CheW is an adaptor protein that couples bacterial chemoreceptors to the kinase CheA. The binder was a helical miniprotein of 90 residues.

Target sequence: MYSKMEALSLRDDMGDKTAIAGQNTLQLIAFSIGEQTYGVEITTVREIRAWNGATPLPNTREFVRGVINLRGTIVPIFDLRARFGDGQTSPTKNHVVVVMSVGDKWVGILVDAVSDILTVSRDDIHNVPEGNSIDTELLNGIVTHDSRMVGLIDLHAVVVGAKMDG

Starting binder sequence: SEEEVEKEAKKELAELLLENLEALKKAGYSDVGIAFELLKVALKWFLKYLYGGDPNADIYFDVFWEFVEIIKKYKGNAKKLKEKIEEVKQ

Predicted complex (target, then binder):
Amino acid sequence: MYSKMEALSLRDDMGDKTAIAGQNTLQLIAFSIGEQTYGVEITTVREIRAWNGATPLPNTREFVRGVINLRGTIVPIFDLRARFGDGQTSPTKNHVVVVMSVGDKWVGILVDAVSDILTVSRDDIHNVPEGNSIDTELLNGIVTHDSRMVGLIDLHAVVVGAKMDG
Amino acid sequence: SEEEVEKEAKKELAELLLENLEALKKAGYSDVGIAFELLKVALKWFLKYLYGGDPNADIYFDVFWEFVEIIKKYKGNAKKLKEKIEEVKQ
């Protein structure tokens, strides 16, 4: 009931019918780490669930929280905050794991919250500005949505270096 | 049962999406704009169960995802999209 009323109110607040044609667009699942917003293409997502712990793995870097058993599939979980070098997350049940496909494997990222689906034009995706090499390596690009920057996560890059080098 | 939870979840989300579809049409949204707004409605519906700690959150995600696939498939055709959502509700 109230969700229907809120959707109608949202509709009125968003009276501008964005004229983005259906061509050449993509939909992003948006999520946050602190005040930063990131996104992944919705088509890569396989599961979104609350954090409920992970089984630690030996010989892995600090940004690897471990693995979970997702319906019989073993999925490694990466602490995205730690991967960006911002320290390890202190996760609670309010934190979220987003599971995605990377090649033929499933990978989970631990994030603070999932918030929205954004529709963006592929033409609005730009290279990461120079200045921080880790951002350059972990992002496929950036897009501005409603005057806020959204970093597009490169999941292939996120998983690099997960094993402790012998 | 999980089958009963899934069936009721599909009915609930379908009803929500249909109501919002009609409201958006009345407000003058394009067919593509309607589809994009319905994706947001579906996510918000799922996040309610996720953040509420519902033990069936995995089932609600599967229902959410089914409608995401439908909405994306028919995003340029709100009439067809409405028909497909009604089929799932049944």

The site on CheW centered on the strands carrying Arg46 to Ala50 and Val114 to Ile117, bordered by Gln27, Ile42, Val96 and an N-terminal stretch. The binder's second helix lay along these strands, with its third helix beside Ile42 to Ile48 of the target. All structures and binding outcomes here were computed, and none was measured. Each mutant was compared with the parent sequence, meaning the best binder up to that point.

## Mutant 1

For F36H/L39E/F61R/K75H, predicted affinity declined sharply. Binder Phe61 had covered CheW Arg46, Glu47 and Ile48, whereas arginine kept only Glu47, forming a salt bridge but approaching the like-charged Arg71. His36 lost the contact with target Gln27, Glu39 traded target Ile117 for a hydrogen bond to Gln27, and His75 made no lasting contact. The binder moved, and the new polar bonds may not have repaid the lost nonpolar packing.

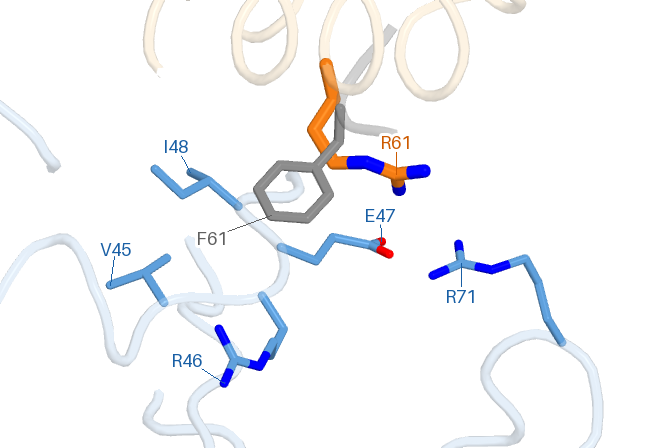
F61R near CheW Arg46, Glu47, Ile48 and Arg71, with the old side chain gray, the new one orange and target residues blue. Throughout, dashed lines are the polar contacts of just the one model drawn; the description keeps to bonds found in a majority of the models.

## Mutant 2

The call for E19P/L50V was that predicted binding was far down. Binder Leu50 had spanned CheW Arg49, Ala50 and Val96, but the shorter valine reached only Ala50. The binder shifted, and its Lys40 lost a salt bridge to target Asp116. Position 19 was off the interface, although proline could have disturbed the first helix.

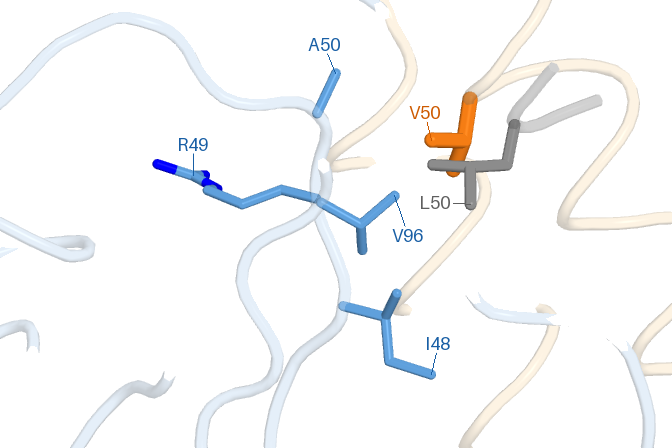
L50V beside CheW Arg49, Ala50 and Val96.

## Mutant 3

According to the prediction, Y29W/L43V bound far worse than the parent sequence. Binder Tyr29 had rested against CheW Arg11 and Lys17, hydrogen bonding to the Arg11 backbone, while Leu43 had covered target Val114, Asp116 and Ile117. The mutant could not be placed reliably. Tryptophan lacks the hydroxyl and valine has less reach, so either could have contributed.

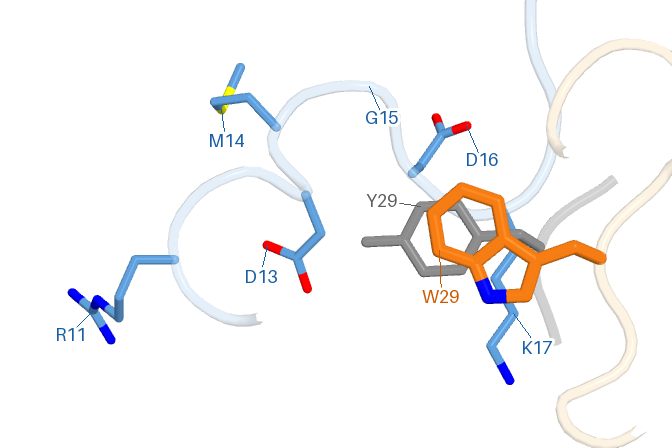
Y29W near CheW Arg11 and Lys17.

## Mutant 4

In simulations of the complex, A23K/L50Q was predicted to bind much less favorably than the parent sequence. No dependable binding mode emerged. Binder Ala23 had made no stable contact, but Gln50 put a polar amide where leucine had met CheW Ala50 and Val96, plausibly a poor match for those nonpolar side chains.

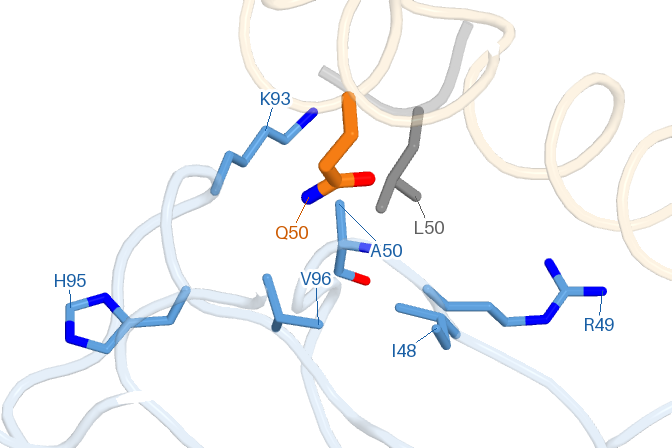
L50Q with CheW Arg49, Ala50 and Val96.

## Mutant 5

For F36Y/F46L, computed affinity fell steeply. Binder Phe36 had lain against CheW Gln27 and Thr119, and Phe46 against Ile48. One replacement added a hydroxyl and the other removed a ring, but the mutant's position was too uncertain to show which mattered.

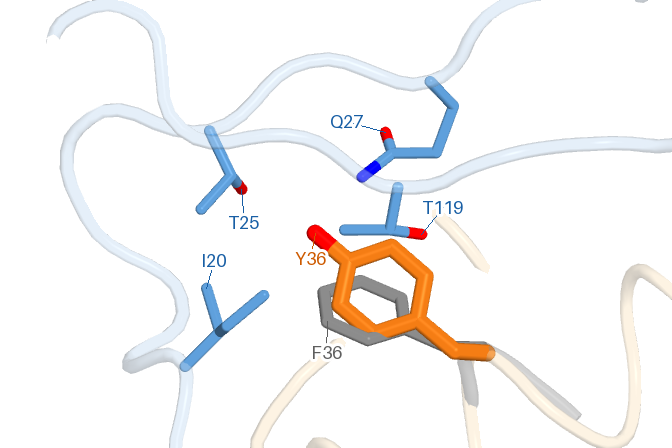
F36Y, laid onto the earlier design's pose, near CheW Gln27 and Thr119.

## Mutant 6

The prediction for A23E/L50V put binding well down. Binder Glu23 stayed clear of the target, and Val50 again kept CheW Ala50 while losing Arg49 and Val96. As in mutant 2, binder Lys40 and Leu47 lost their contacts with target Asp116 and Ser115. The same losses with a different partner replacement suggested that valine was too short here.

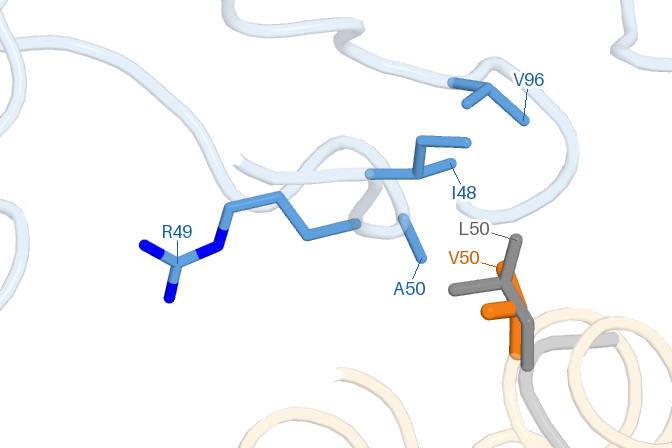
L50V facing CheW Ile48, Arg49, Ala50 and Val96.

## Mutant 7

K40F/D58G was predicted to bind far worse than the parent sequence. The model found no convincing placement. Phenylalanine could not form the salt bridge that binder Lys40 had made with CheW Asp116. Binder Asp58 had only grazed target Glu47, Arg49 and Arg71, but glycine may have loosened the third helix.

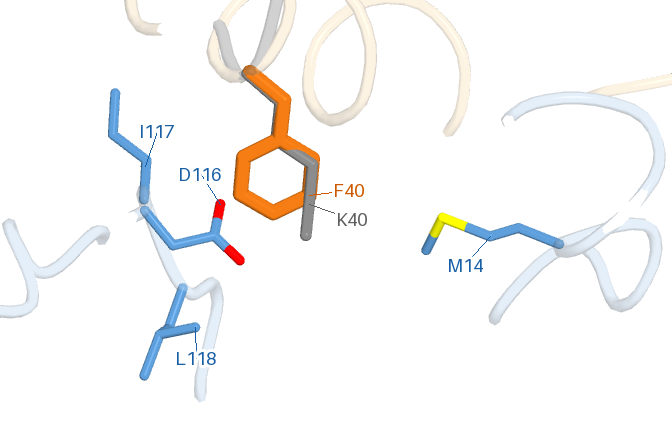
K40F, laid onto the earlier design's pose, beside CheW Asp116 and Ile117.

## Mutant 8

In simulations, A27K/W65M was predicted to bind more favorably than the parent sequence. Binder Ala27 had made a backbone hydrogen bond to CheW Lys17, while Lys27 had no lasting contact. Binder Trp65 had pressed against target Ile42 and Val45, while methionine only brushed Val45. These lost contacts did not explain the gain, though removing a bulky ring may have let the binder settle into its shifted position. Both replacements were carried forward.

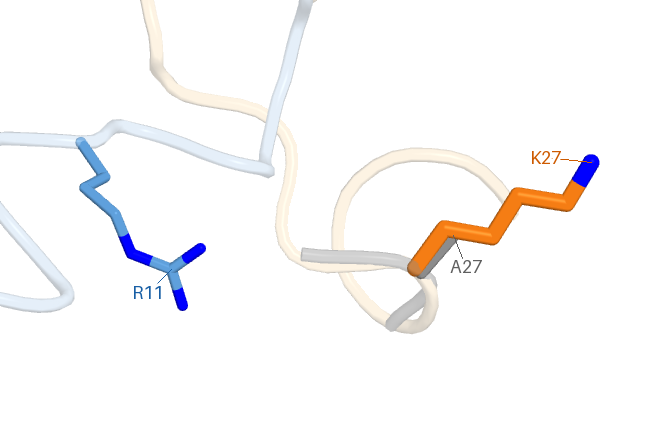
A27K near CheW Arg11.

## Mutant 9

For Y29S/F36Q/E37Y/F61I, predicted affinity dropped heavily. Binder Gln36 kept CheW Gln27 but lost Thr119, and Ile61 kept Ile48 but lost Arg46 and Glu47. Ser29 gave up a faint contact, and Tyr37 found target Leu10 as the binder moved. The smaller side chains at 36 and 61 covered less of the strands, a likely cost.

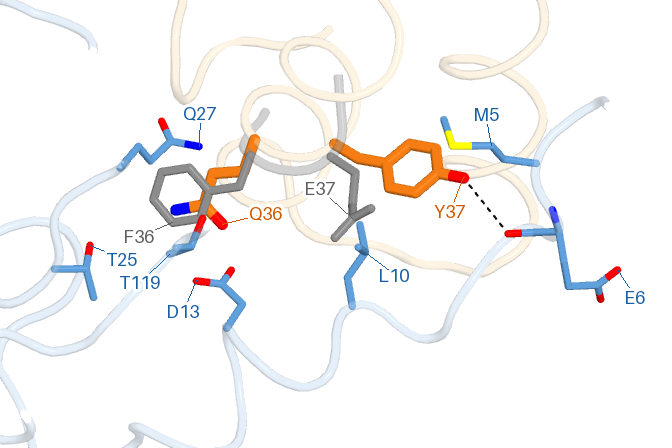
F36Q and E37Y with CheW Leu10, Gln27 and Thr119.

## Mutant 10

The call for Y51D/M65L was that predicted binding was down. Binder Tyr51 had leaned on CheW Val96 and hydrogen bonded to the Val114 backbone. The short, charged aspartate did neither, and the binder shifted. Leu65 was as marginal a contact as methionine, which made position 51 the likelier cause.

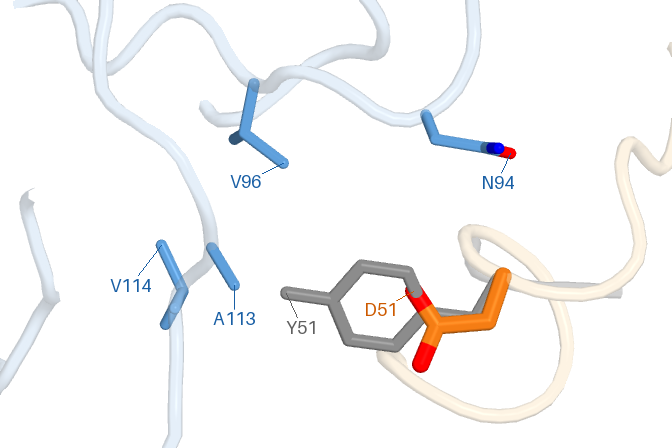
Y51D near CheW Val96 and Val114.

## Mutant 11

According to the prediction, S30Q/F36L/E37D/F46Y bound much worse than the parent sequence. Binder Leu36 exchanged CheW Thr119 for Ala21, and Tyr46 kept Ile48 while adding a hydrogen bond to its backbone. Gln30 and Asp37 merely skimmed target Ala19 and Asp16. The binder shifted, and although its Asp58 paired with target Arg49, its Lys40 lost Asp116 and the Ile117 backbone. No single cause stood out.

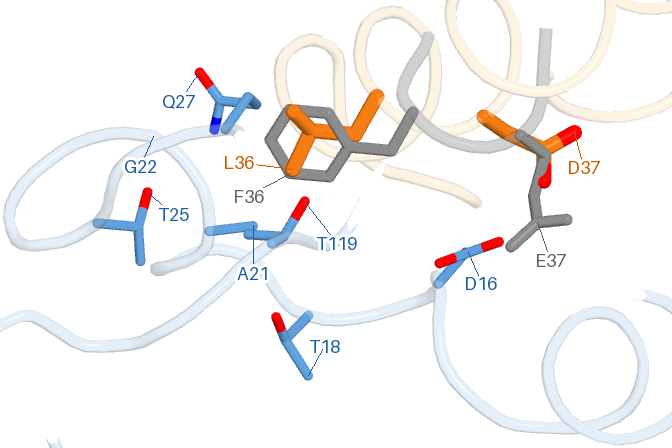
F36L and E37D with CheW Asp16, Ala21, Gln27 and Thr119.

## Mutant 12

In the simulated complex, L39N/K44R/Y51H/K72L was predicted to bind more favorably than the parent sequence. Binder Lys44 had made no stable contact, but arginine formed a salt bridge with CheW Asp116, taking over from Lys40, which now lay against Ile117. Asn39 traded target Ile117 for a hydrogen bond to Gln27, and in the shifted complex binder Phe36 gained Thr25 and a backbone hydrogen bond with Gln27.

His51 lost tyrosine's hold on CheW Val96 and the Val114 backbone, and position 72 still only grazed Thr43. The gains around target Asp116 and Gln27 may have outweighed that loss. All four replacements were carried forward.

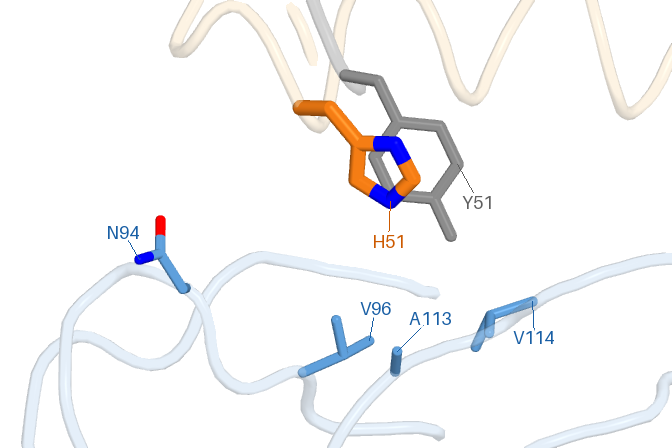
Y51H beside CheW Val96 and Val114.

## Mutant 13

For E19K/K48H, modelled affinity declined severely. The mutant had no reliable placement. Neither binder position had been in steady contact with CheW, so the contacts offered no explanation.

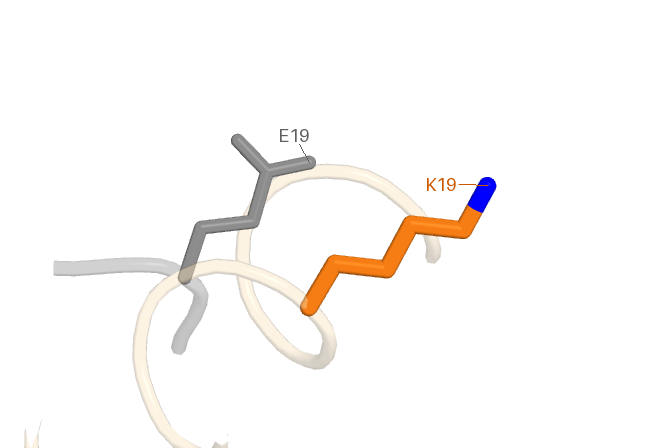
E19K, laid onto the earlier design's pose, with no target residue close enough to draw.

## Mutant 14

The computed call for V32T/L43F/F46M/L50Y put binding far down. Binder Val32 had met CheW Thr18, Leu43 had met Ile29, Asp116 and Ile117, Phe46 had met Ile48, and Leu50 had met Arg49, Ala50 and Val96. No trustworthy complex emerged. Reshaping so much of the second helix, with rings replacing both leucines, probably spoiled its fit.

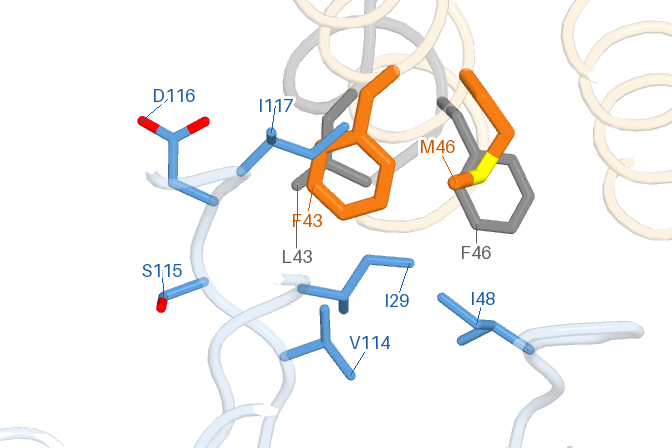
L43F and F46M with CheW Ile29, Ile48, Asp116 and Ile117.

## Mutant 15

A23K/K48H was predicted to bind far worse than the parent sequence. Again neither binder position had a stable contact, and the mutant's placement was uncertain. K48H was shared with mutant 13 and A23K with mutant 4, so either might have acted indirectly, perhaps through the binder's fold.

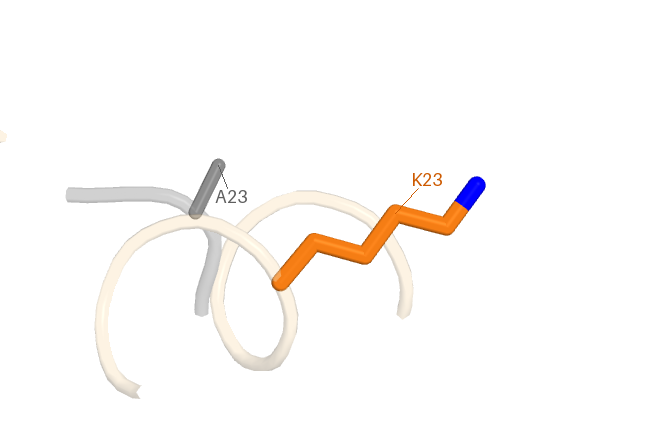
A23K, laid onto the earlier design's pose, with no target residue within drawing range.

## Mutant 16

In simulations, L24A/H51Y was predicted to bind more favorably than the parent sequence. Where histidine had only brushed CheW Val114, the longer tyrosine regained Val96 and the hydrogen bond to the Val114 backbone. Binder position 24 made no steady contact before or after. The binder shifted, its Leu50 leaving target Val96, its Tyr29 settling against Thr18 and Ala19, and its Ser30 forming a backbone hydrogen bond with Ala19. Tyrosine offered the more direct explanation, though L24A may have helped the loop move. Both were carried forward.

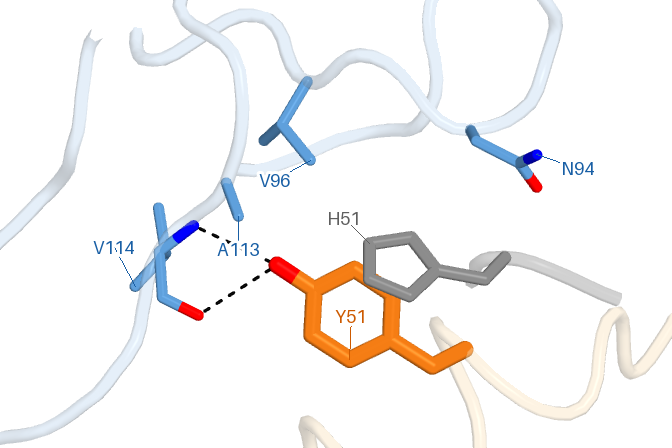
H51Y beside CheW Val96 and Val114.

## Mutant 17

For L47I/F61W, predicted affinity declined sharply. Binder Trp61 kept all of phenylalanine's partners and added CheW Val45 and a hydrogen bond to the Arg46 backbone. However, Ile47 only grazed the target's Val114, which leucine had sat firmly against, and binder Asn39 and Val68 both lost target Ile42. The larger ring may have displaced its neighbors, or isoleucine's branching may have fitted poorly.

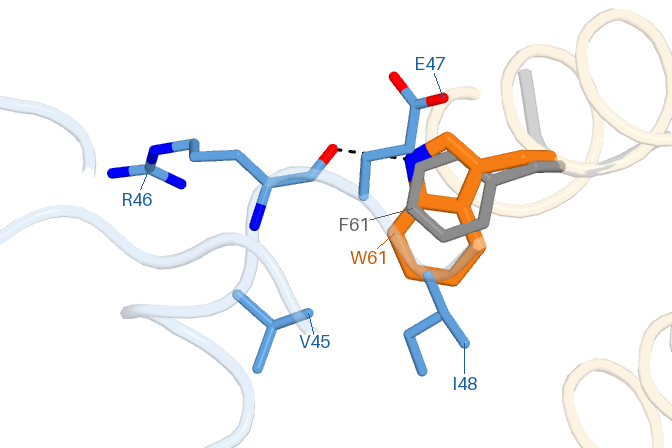
F61W with CheW Val45, Arg46, Glu47 and Ile48.

## Final design and site preferences

The best design was mutant 16, which differed from the start by L24A/A27K/L39N/K44R/W65M/K72L. It was predicted to bind far better than the starting binder, with a confidently modelled interface.

Final binder sequence: SEEEVEKEAKKELAELLLENLEAAKKKGYSDVGIAFELNKVALRWFLKYLYGGDPNADIYFDVFMEFVEIILKYKGNAKKLKEKIEEVKQ

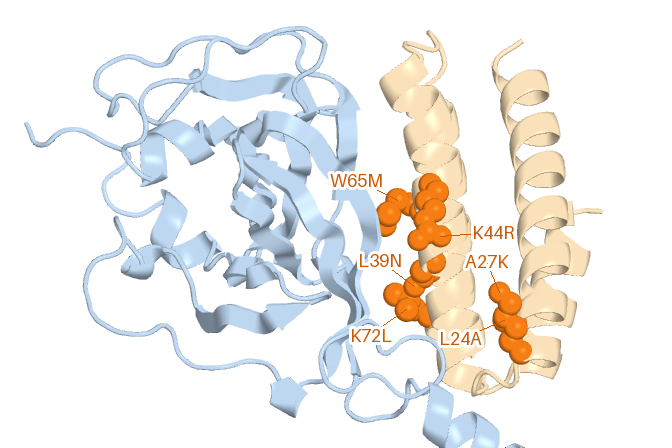
The final complex, with CheW pale blue, the binder pale orange and side chains that differ from the start as orange spheres.

The predictions favored a nonpolar stripe along the binder's second helix: Leu43 on CheW Asp116 and Ile117, Phe46 on Ile48, Leu47 on Val114, and Leu50 on Arg49 and Ala50. Binder Phe36 covered target Thr25 to Gln27 and Thr119, and Phe61 covered Arg46 to Ile48. Every mutant altering one of these residues fared far worse, though always with other replacements present.

Around that stripe, the models favored tyrosine at binder position 51, to reach both CheW Val96 and the Val114 backbone, and a small amide at 39 for target Gln27. Positive side chains suited the acidic border, with binder Arg44 pairing with target Asp116 and Lys40 with Asp16. The binder's Tyr29 and Ser30 held the target loop at Thr18 to Ala21, while position 65 did not need a large ring.

The predictions argued against shortening, enlarging or adding polarity to the central leucines and phenylalanines, even for an extra hydrogen bond. They also counseled caution at binder positions 19, 23 and 48, which made no steady contact with CheW yet were changed only in mutants that fared far worse.